Interviewer: The target is an RCK N-terminal domain-containing protein from Alicyclobacillus.

Target sequence: MTIRMLVAAFHPESQRYVKFATESGMIVRVLDCVESEHKRLVRRFGDAVLTVRGTRGEVRKTVAAEGFEVAVVHEGEDFVLTALITQSLREAGVPLVVVVTSDITRAAMYRKLGAHQVIAADSEDEAWSALEGMLPNFATA

Starting minibinder: MSTKEEAKEFFDSLLEKIDFSPKERKALKKAKKEAIEEKLYEASLIAMKLLQVLASQELPLSLGRKVHEFMKENLKEFFEEQ

Co-folded model of the target and the binder:
Amino acid sequence: MTIRMLVAAFHPESQRYVKFATESGMIVRVLDCVESEHKRLVRRFGDAVLTVRGTRGEVRKTVAAEGFEVAVVHEGEDFVLTALITQSLREAGVPLVVVVTSDITRAAMYRKLGAHQVIAADSEDEAWSALEGMLPNFATA
Amino acid sequence: MSTKEEAKEFFDSLLEKIDFSPKERKALKKAKKEAIEEKLYEASLIAMKLLQVLASQELPLSLGRKVHEFMKENLKEFFEEQ
């Protein structure tokens, strides 16, 4: 079984999630919903990019149609975007929505917005280690 | 932000400065009323209420950016806690 992971990278450091997930045998898509980031994401991730524009409803519909076992949302500067995407992924039916934040005091808020789990981490390695522990049938290379 | 008046002013200014749709405006006015009824006057509690309401709407993602910038200017305590 191959796990499909969506990465919503609202923080530059979240790019290592794609590397780690790919090396672990997952199929990874990168959500592209910020117009100013489009060229950077496509250059970096190519065909892995899942481009969505418009409302959070379009995000919900596109993500639901693709189908994912897990989504990781890395909190970015745009706090409202992080929140809206988190809820949209939950509404899309993603069974494990994980938010990574630098501030654990925000965990209750993200859970109310739809996150199944919240990781407080100071580094990408720390966040990935915690995320791996949440995957019930993690595929290794 | 720690008073009833400040919470009211936050929502009133938000509604004035951002061109929300009628449905969004109705939801935000309800959120203002609920925040006052629940005594949610601290910045983190106001932010939570606002985000929950916005997440219930079919909000354009670009409008969310404008809300974010408004919050940075008008709920500074929330961002300083990070």

Every binding verdict here comes from assessing a predicted interface, so structures and outcomes alike are computed, not measured.

The first round is F78→V. This binder loop residue lies against target F79 and M109. Is predicted binding gained or reduced?

Designer: Reduced. Valine still reaches target F79, which the binder's own F79 now touches too, but M109 is lost. The shorter side chain probably cannot span this hydrophobic patch.

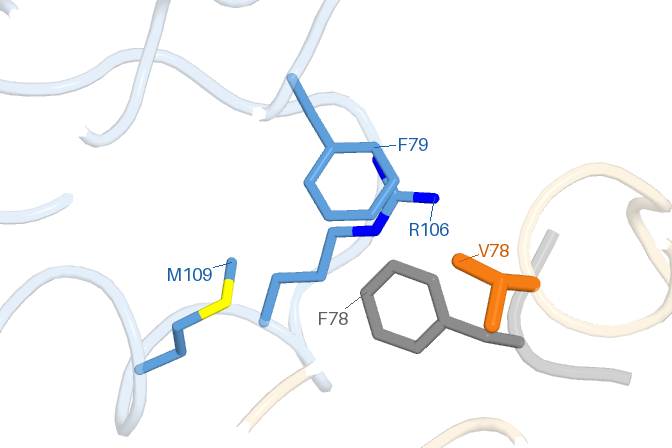
F78→V near target F79, R106 and M109, with the old side chain gray, the new one orange and target residues blue. The close-ups each come from a single predicted structure, whose polar contacts are dashed; the description keeps to bonds found in a majority of the models.

Interviewer: Would L51→F + P60→F be a gain or a loss? L51, in the binder's third helix, meets target F79, V80, A83, M109 and L113, while the loop proline grazes target G54 and T55.

Designer: A large predicted loss, with no reliable bound arrangement. A ring may crowd leucine's site, or replacing proline may disturb the loop.

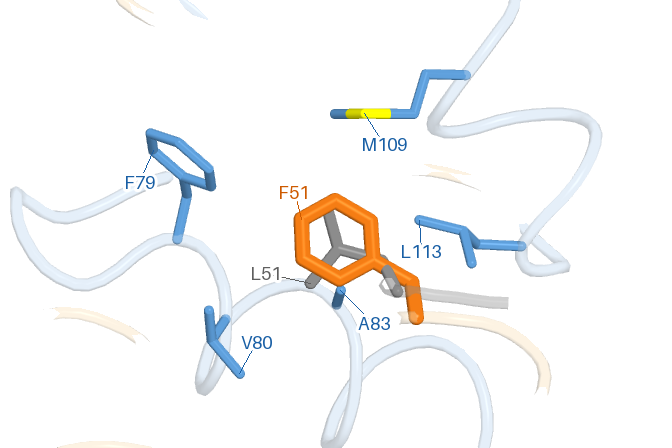
L51→F among target F79, V80, A83, M109 and L113.

Interviewer: What's the verdict on V67→L + F78→L? V67, in the binder's fourth helix, touches target V80, and F78 covers target F79 and M109.

Designer: Unfavorable: weaker predicted binding. L67 keeps V80, but L78 only brushes target R106, and binder L51 and H68 lose contacts. Both replacements at 78 give up M109, suggesting the ring matters, though V67→L may contribute.

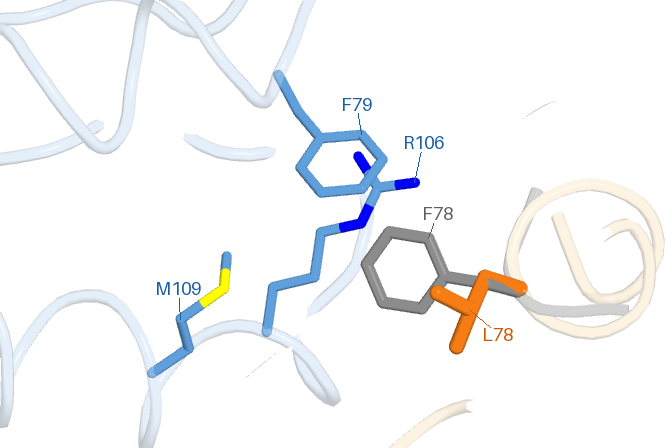
F78→L near target F79, R106 and M109.

Interviewer: True or false: E58→R + P60→A strengthens binding. Binder E58, in the loop, hydrogen-bonds to the target's G57 backbone and pairs with its R60. P60 skims target G54 and T55.

Designer: False; predicted binding gets much weaker, and the model cannot place the binder with confidence. Arginine plausibly repels target R56 and R60, although losing proline could also matter.

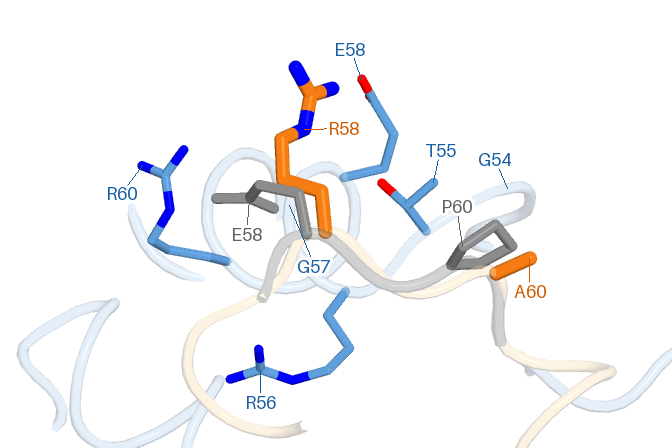
E58→R + P60→A beside the target's G54–E58 stretch and R60.

Interviewer: What's your best estimate for A55→V + E58→D? A55, in the third helix, touches target Q87 and hydrogen-bonds through its backbone to target R56. Binder E58 engages target G57 and R60.

Designer: It strengthens binding, by this estimate, and becomes the working design. Valine keeps alanine's contacts and adds target L84 and L113. Aspartate keeps the G57 bond and trades the R60 salt bridge for a hydrogen bond to target T55. Fuller hydrophobic packing and a closer-fitting acid could each help.

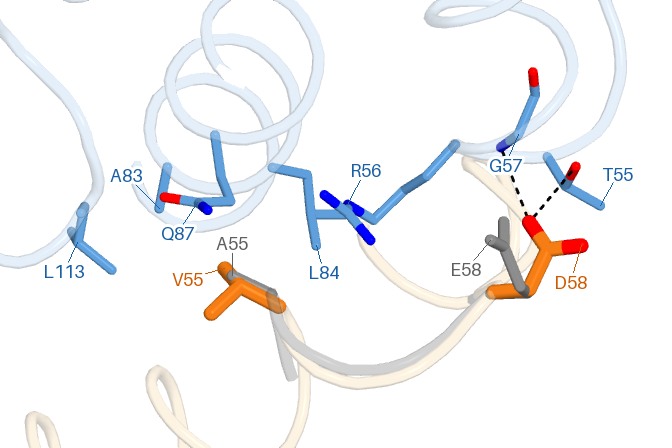
A55→V + E58→D with target T55, R56, G57, L84, Q87 and L113.

Interviewer: Does L61→K + R65→Y improve binding, or is it a liability? Both are in the fourth helix. L61 rests against target C33, T55 and R56, with a backbone bond to G54. R65 forms salt bridges with target E77 and D78.

Designer: It's a severe predicted liability, leaving no dependable complex. Lysine puts a charge where leucine was tucked in, and tyrosine removes the salt bridges. This round cannot separate those effects.

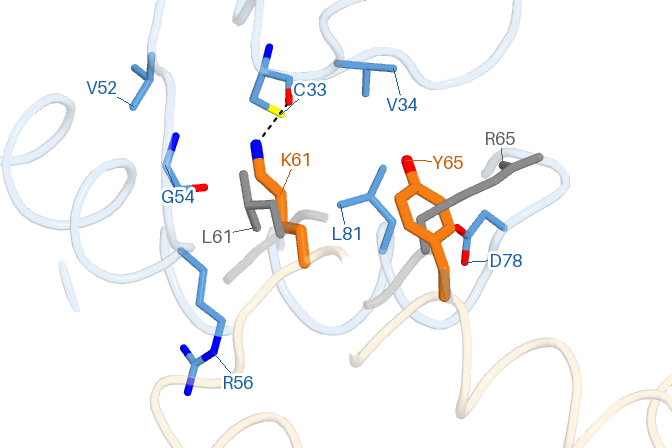
L61→K + R65→Y with target C33, G54, R56, D78 and L81.

Interviewer: Is binding gained or reduced with L61→V alone, at that same site by target C33, T55 and R56?

Designer: Reduced, in the prediction. Valine keeps C33, T55 and the G54 backbone bond and picks up target I85, but loses R56. Being hydrophobic seems insufficient here; leucine's length and shape probably count.

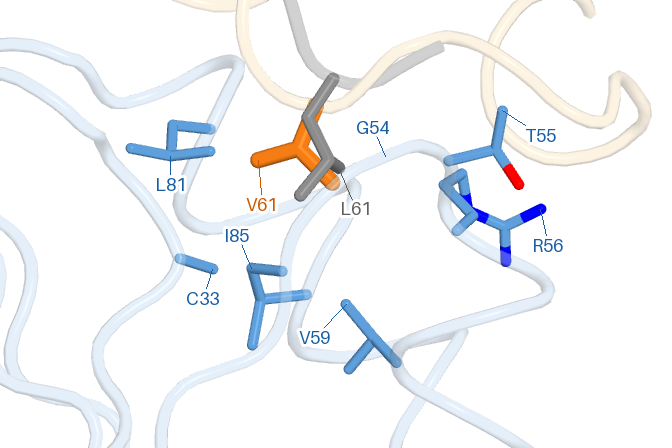
L61→V near target C33, G54, T55, R56 and I85.

Interviewer: Would L59→Y + H68→Y be a gain or a loss? Loop residue L59 touches target L84 and bonds backbone to backbone with R56. H68, in the fourth helix, lies along target E77, D78 and V80, hydrogen-bonding to E77 and the F79 backbone.

Designer: A predicted loss. Y59 no longer meets L84. Y68 keeps the E77 bonds and leans on target F79, but loses the bond to its backbone. Either larger ring may fit less precisely.

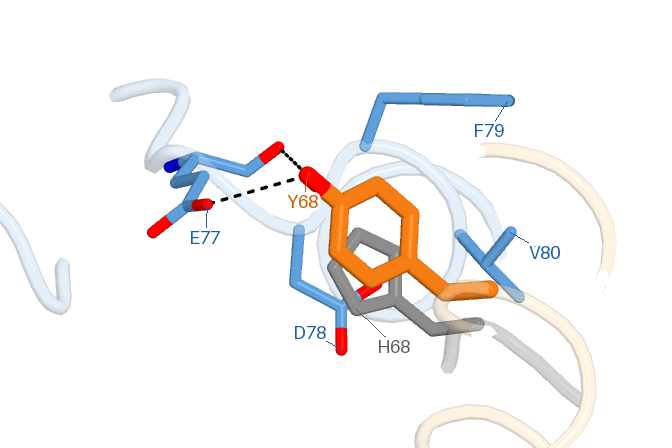
H68→Y beside target E77, D78, F79 and V80.

Interviewer: What's the verdict on P60→D + L61→I? The proline hardly reaches target G54 and T55, while the leucine contacts C33, T55 and R56 and bonds to G54.

Designer: Unfavorable: weaker modelled binding. D60 stays peripheral. Isoleucine keeps G54 and R56 and gains target V59, but leaves C33 and T55. Like valine, it branches near the backbone, which may suit this site poorly, though the proline change clouds that reading.

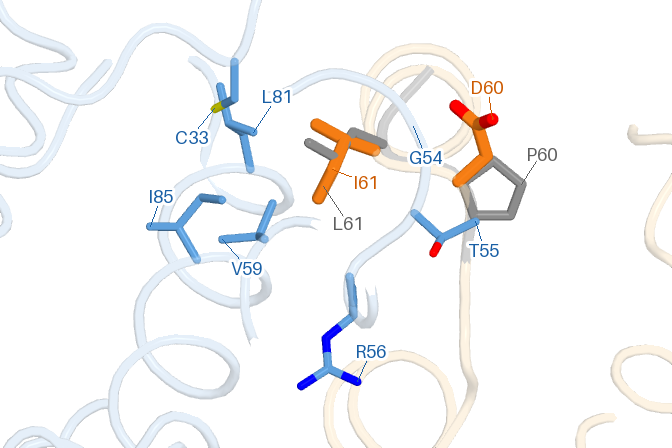
P60→D + L61→I near target C33, G54, T55, R56 and V59.

Interviewer: True or false: V55→A + H68→K strengthens binding. V55 touches target L84, Q87 and L113, and H68 hydrogen-bonds to target E77 and F79.

Designer: False; predicted binding gets far weaker. Alanine gives up L84 and L113. Lysine touches target D78 and V80 but makes none of histidine's hydrogen bonds. A positive charge near these acids apparently cannot offset the combined losses.

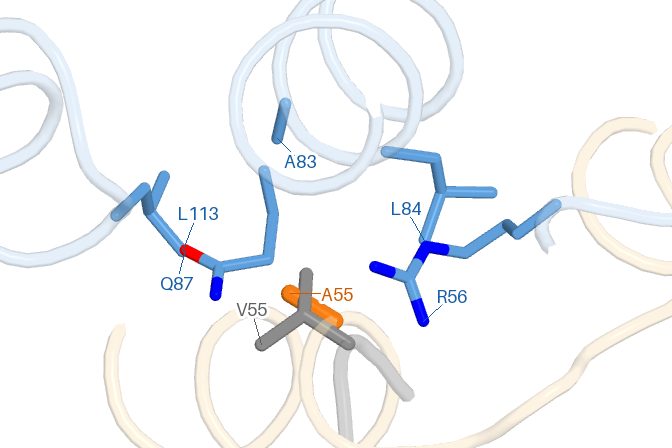
V55→A near target R56, L84, Q87 and L113.

Interviewer: Would you estimate that M48→L + L59→A strengthens, weakens or preserves binding? M48, in the third helix, reaches target M109, K112 and L113. L59 meets target L84 and the R56 backbone.

Designer: Weakens, by this estimate. L48 loses M109, A59 loses L84 and the backbone bond, and binder V55 slips off L84 and L113. Thinner hydrophobic coverage is a likely cause.

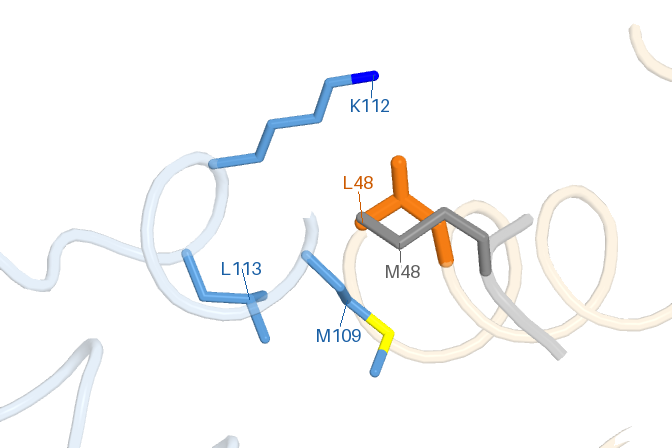
M48→L beside target M109, K112 and L113.

Interviewer: Does L59→I + G64→S improve binding, or is it a liability? L59 has those L84 and R56 contacts, and G64, in the fourth helix, only skirts target V80 and L84.

Designer: It improves predicted binding, so both mutations join the working design. Isoleucine keeps L84 without the backbone bond. Serine hydrogen-bonds to target D78 and nestles against V80 and L81. Binder L61 gains L84, while V55 loses L84 and L113. Serine plausibly fills a small gap, but its effect isn't isolated.

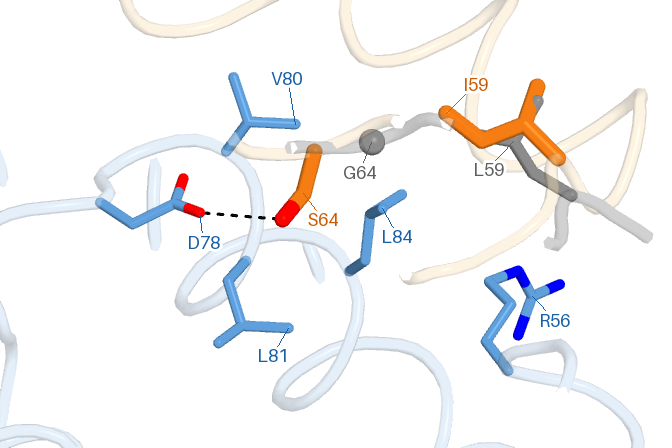
L59→I + G64→S with target R56, D78, V80, L81 and L84.

Interviewer: Is binding gained or reduced with L61→R + F79→Y? L61 now contacts target G54, T55, R56, L84 and I85. The binder's F79, in a loop, touches the target's F79.

Designer: Greatly reduced in the prediction, with no trustworthy placement. As with lysine, a charge at 61 probably suits these partly hydrophobic surroundings badly, though tyrosine may share responsibility.

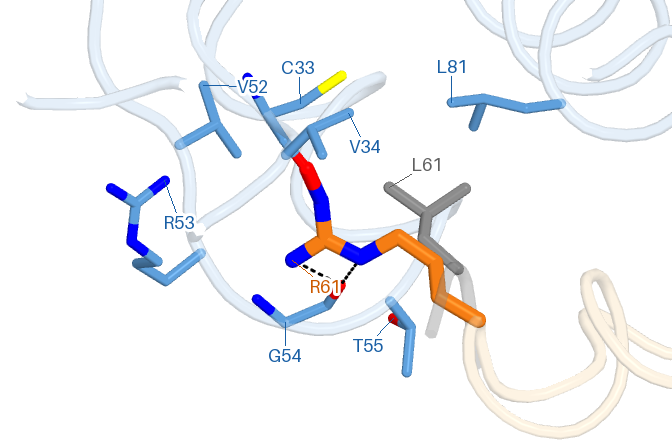
L61→R near target C33, V52, G54, T55 and L81.

Interviewer: Would R65→H be a gain or a loss? The arginine has a salt bridge to target E77 and bonds through its own backbone to D78.

Designer: Neither one, by prediction. Histidine drops the salt bridge and keeps the backbone bond, so the charge pair appears dispensable. R65 stays.

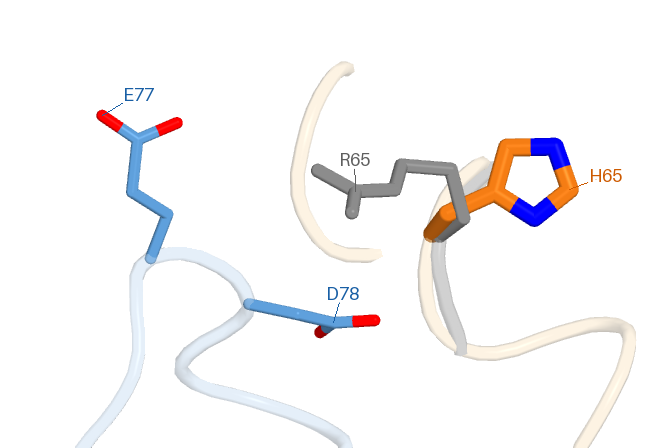
R65→H beside target E77 and D78.

Interviewer: What's the verdict on D58→Y + M71→F? D58 hydrogen-bonds to target T55 and the R56 and G57 backbones, and forms a salt bridge with R56. M71, in the fourth helix, touches target F79.

Designer: Strongly unfavorable: much weaker predicted binding and no convincing complex. Tyrosine probably cannot reproduce aspartate's compact polar network, and phenylalanine could add crowding.

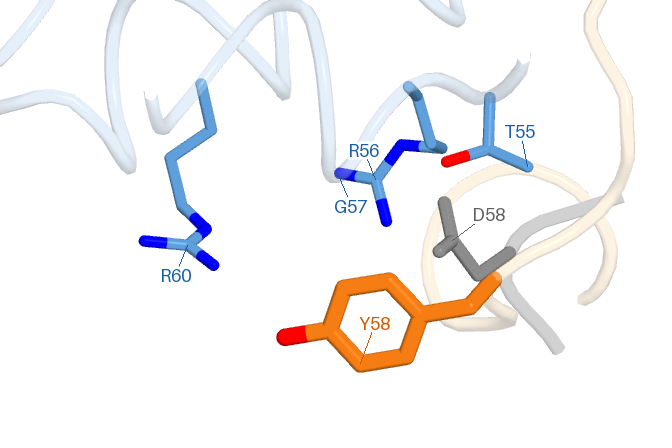
D58→Y near target T55, R56, G57 and R60.

Interviewer: True or false: R65→Y + M71→L strengthens binding. R65 engages target E77 and D78, and M71 meets target F79.

Designer: False; predicted binding is essentially unchanged, and neither is kept. Tyrosine retains the backbone bond and rests against D78, while leucine leaves F79 and just grazes target V80. Tolerance of tyrosine here points to L61→K as the likelier problem in that earlier pair.

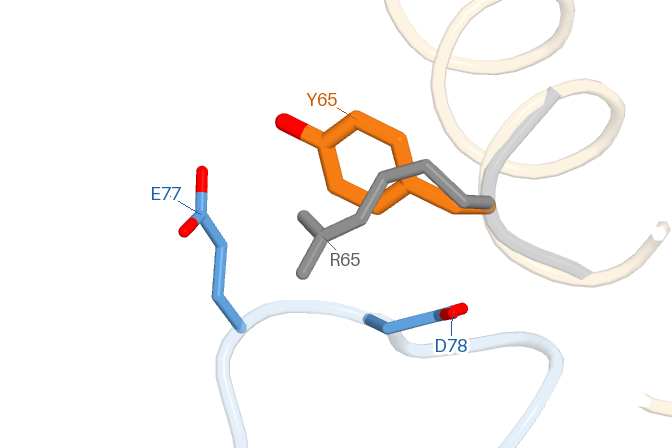
R65→Y beside target E77 and D78.

Interviewer: What do you estimate for L51→Q + S64→D? L51 sits against target F79 and A83. S64 bonds to target D78 and touches V80 and L81.

Designer: It weakens binding sharply, by this estimate, and the binder's position becomes uncertain. Glutamine brings a polar group to a hydrophobic patch, and aspartate would face the like charge of D78. Either could be responsible.

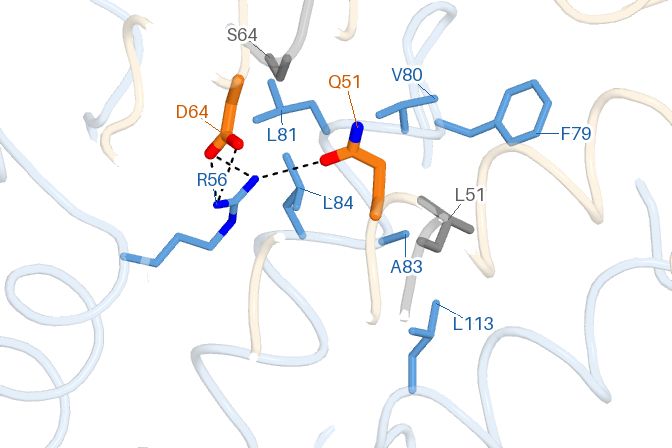
L51→Q + S64→D with target F79, V80, L81, A83 and L84.

Interviewer: Does Q52→W improve binding, or is it a liability? This third-helix glutamine has no consistent contact with the target.

Designer: It improves predicted binding and enters the working design. Tryptophan lies against target Q87 and L113, and binder M48 regains L113, although D58 loses its bond to the R56 backbone. The broad ring likely extends the hydrophobic interface.

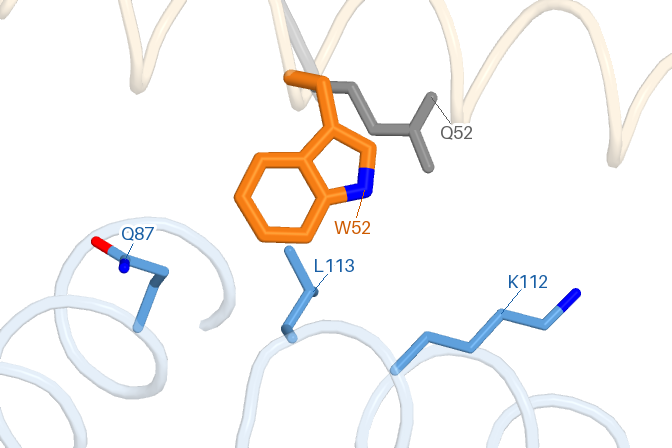
Q52→W near target Q87, K112 and L113.

Interviewer: Is binding gained or reduced with H68→V + F79→Y? H68 lies along target E77 through V80, bonding to the E77 and F79 backbones. Binder F79 touches target F79.

Designer: Greatly reduced, by prediction. Valine keeps only D78 and V80, with no hydrogen bonds, while tyrosine still meets target F79. Every replacement at 68 has lost the F79 backbone bond, which suggests histidine matters, though each came with another mutation.

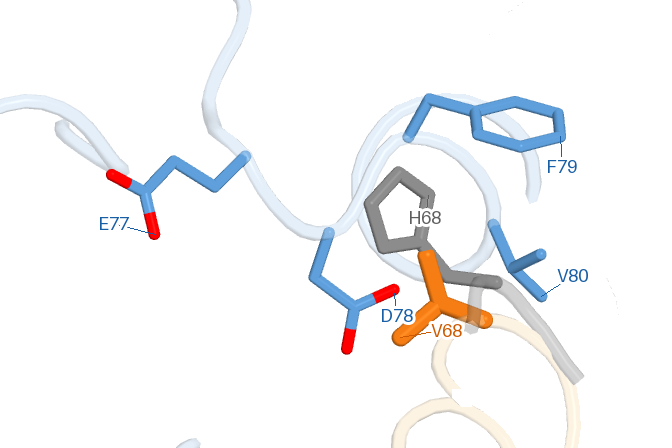
H68→V beside target E77, D78, F79 and V80.

Interviewer: Which design comes out best overall?

Designer: The one carrying Q52→W + A55→V + E58→D + L59→I + G64→S. It is predicted to bind far better than the start, with a confidently modelled interface.

Final sequence: MSTKEEAKEFFDSLLEKIDFSPKERKALKKAKKEAIEEKLYEASLIAMKLLWVLVSQDIPLSLSRKVHEFMKENLKEFFEEQ

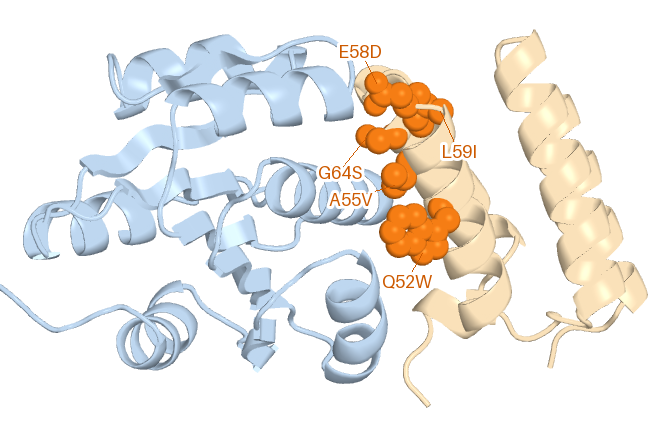
The final complex, with the target pale blue, the binder pale orange and side chains that differ from the start as orange spheres.

Interviewer: What does this target want from a binder?

Designer: The predictions favor hydrophobic coverage of target F79, A83, L84, M109 and L113, supplied by binder M48, L51, W52, I59 and F78, with V55 alongside against target R56 and Q87. They favor leucine at 61, fitted beside the target's G54–R56 stretch.

The preferred polar contacts are compact: aspartate at 58 for target T55, R56 and G57, serine at 64 for target D78, and histidine at 68 for the E77 and F79 backbones. Position 65 tolerates varied side chains, probably because its backbone supplies the bond.

They disfavor shrinking F78 or L61. Judging from paired mutations, and so less certainly, they also disfavor a positive charge at 58 or 61, an acid at 64, a polar residue at 51, aromatic rings at 51 or 58, and replacing P60 or H68.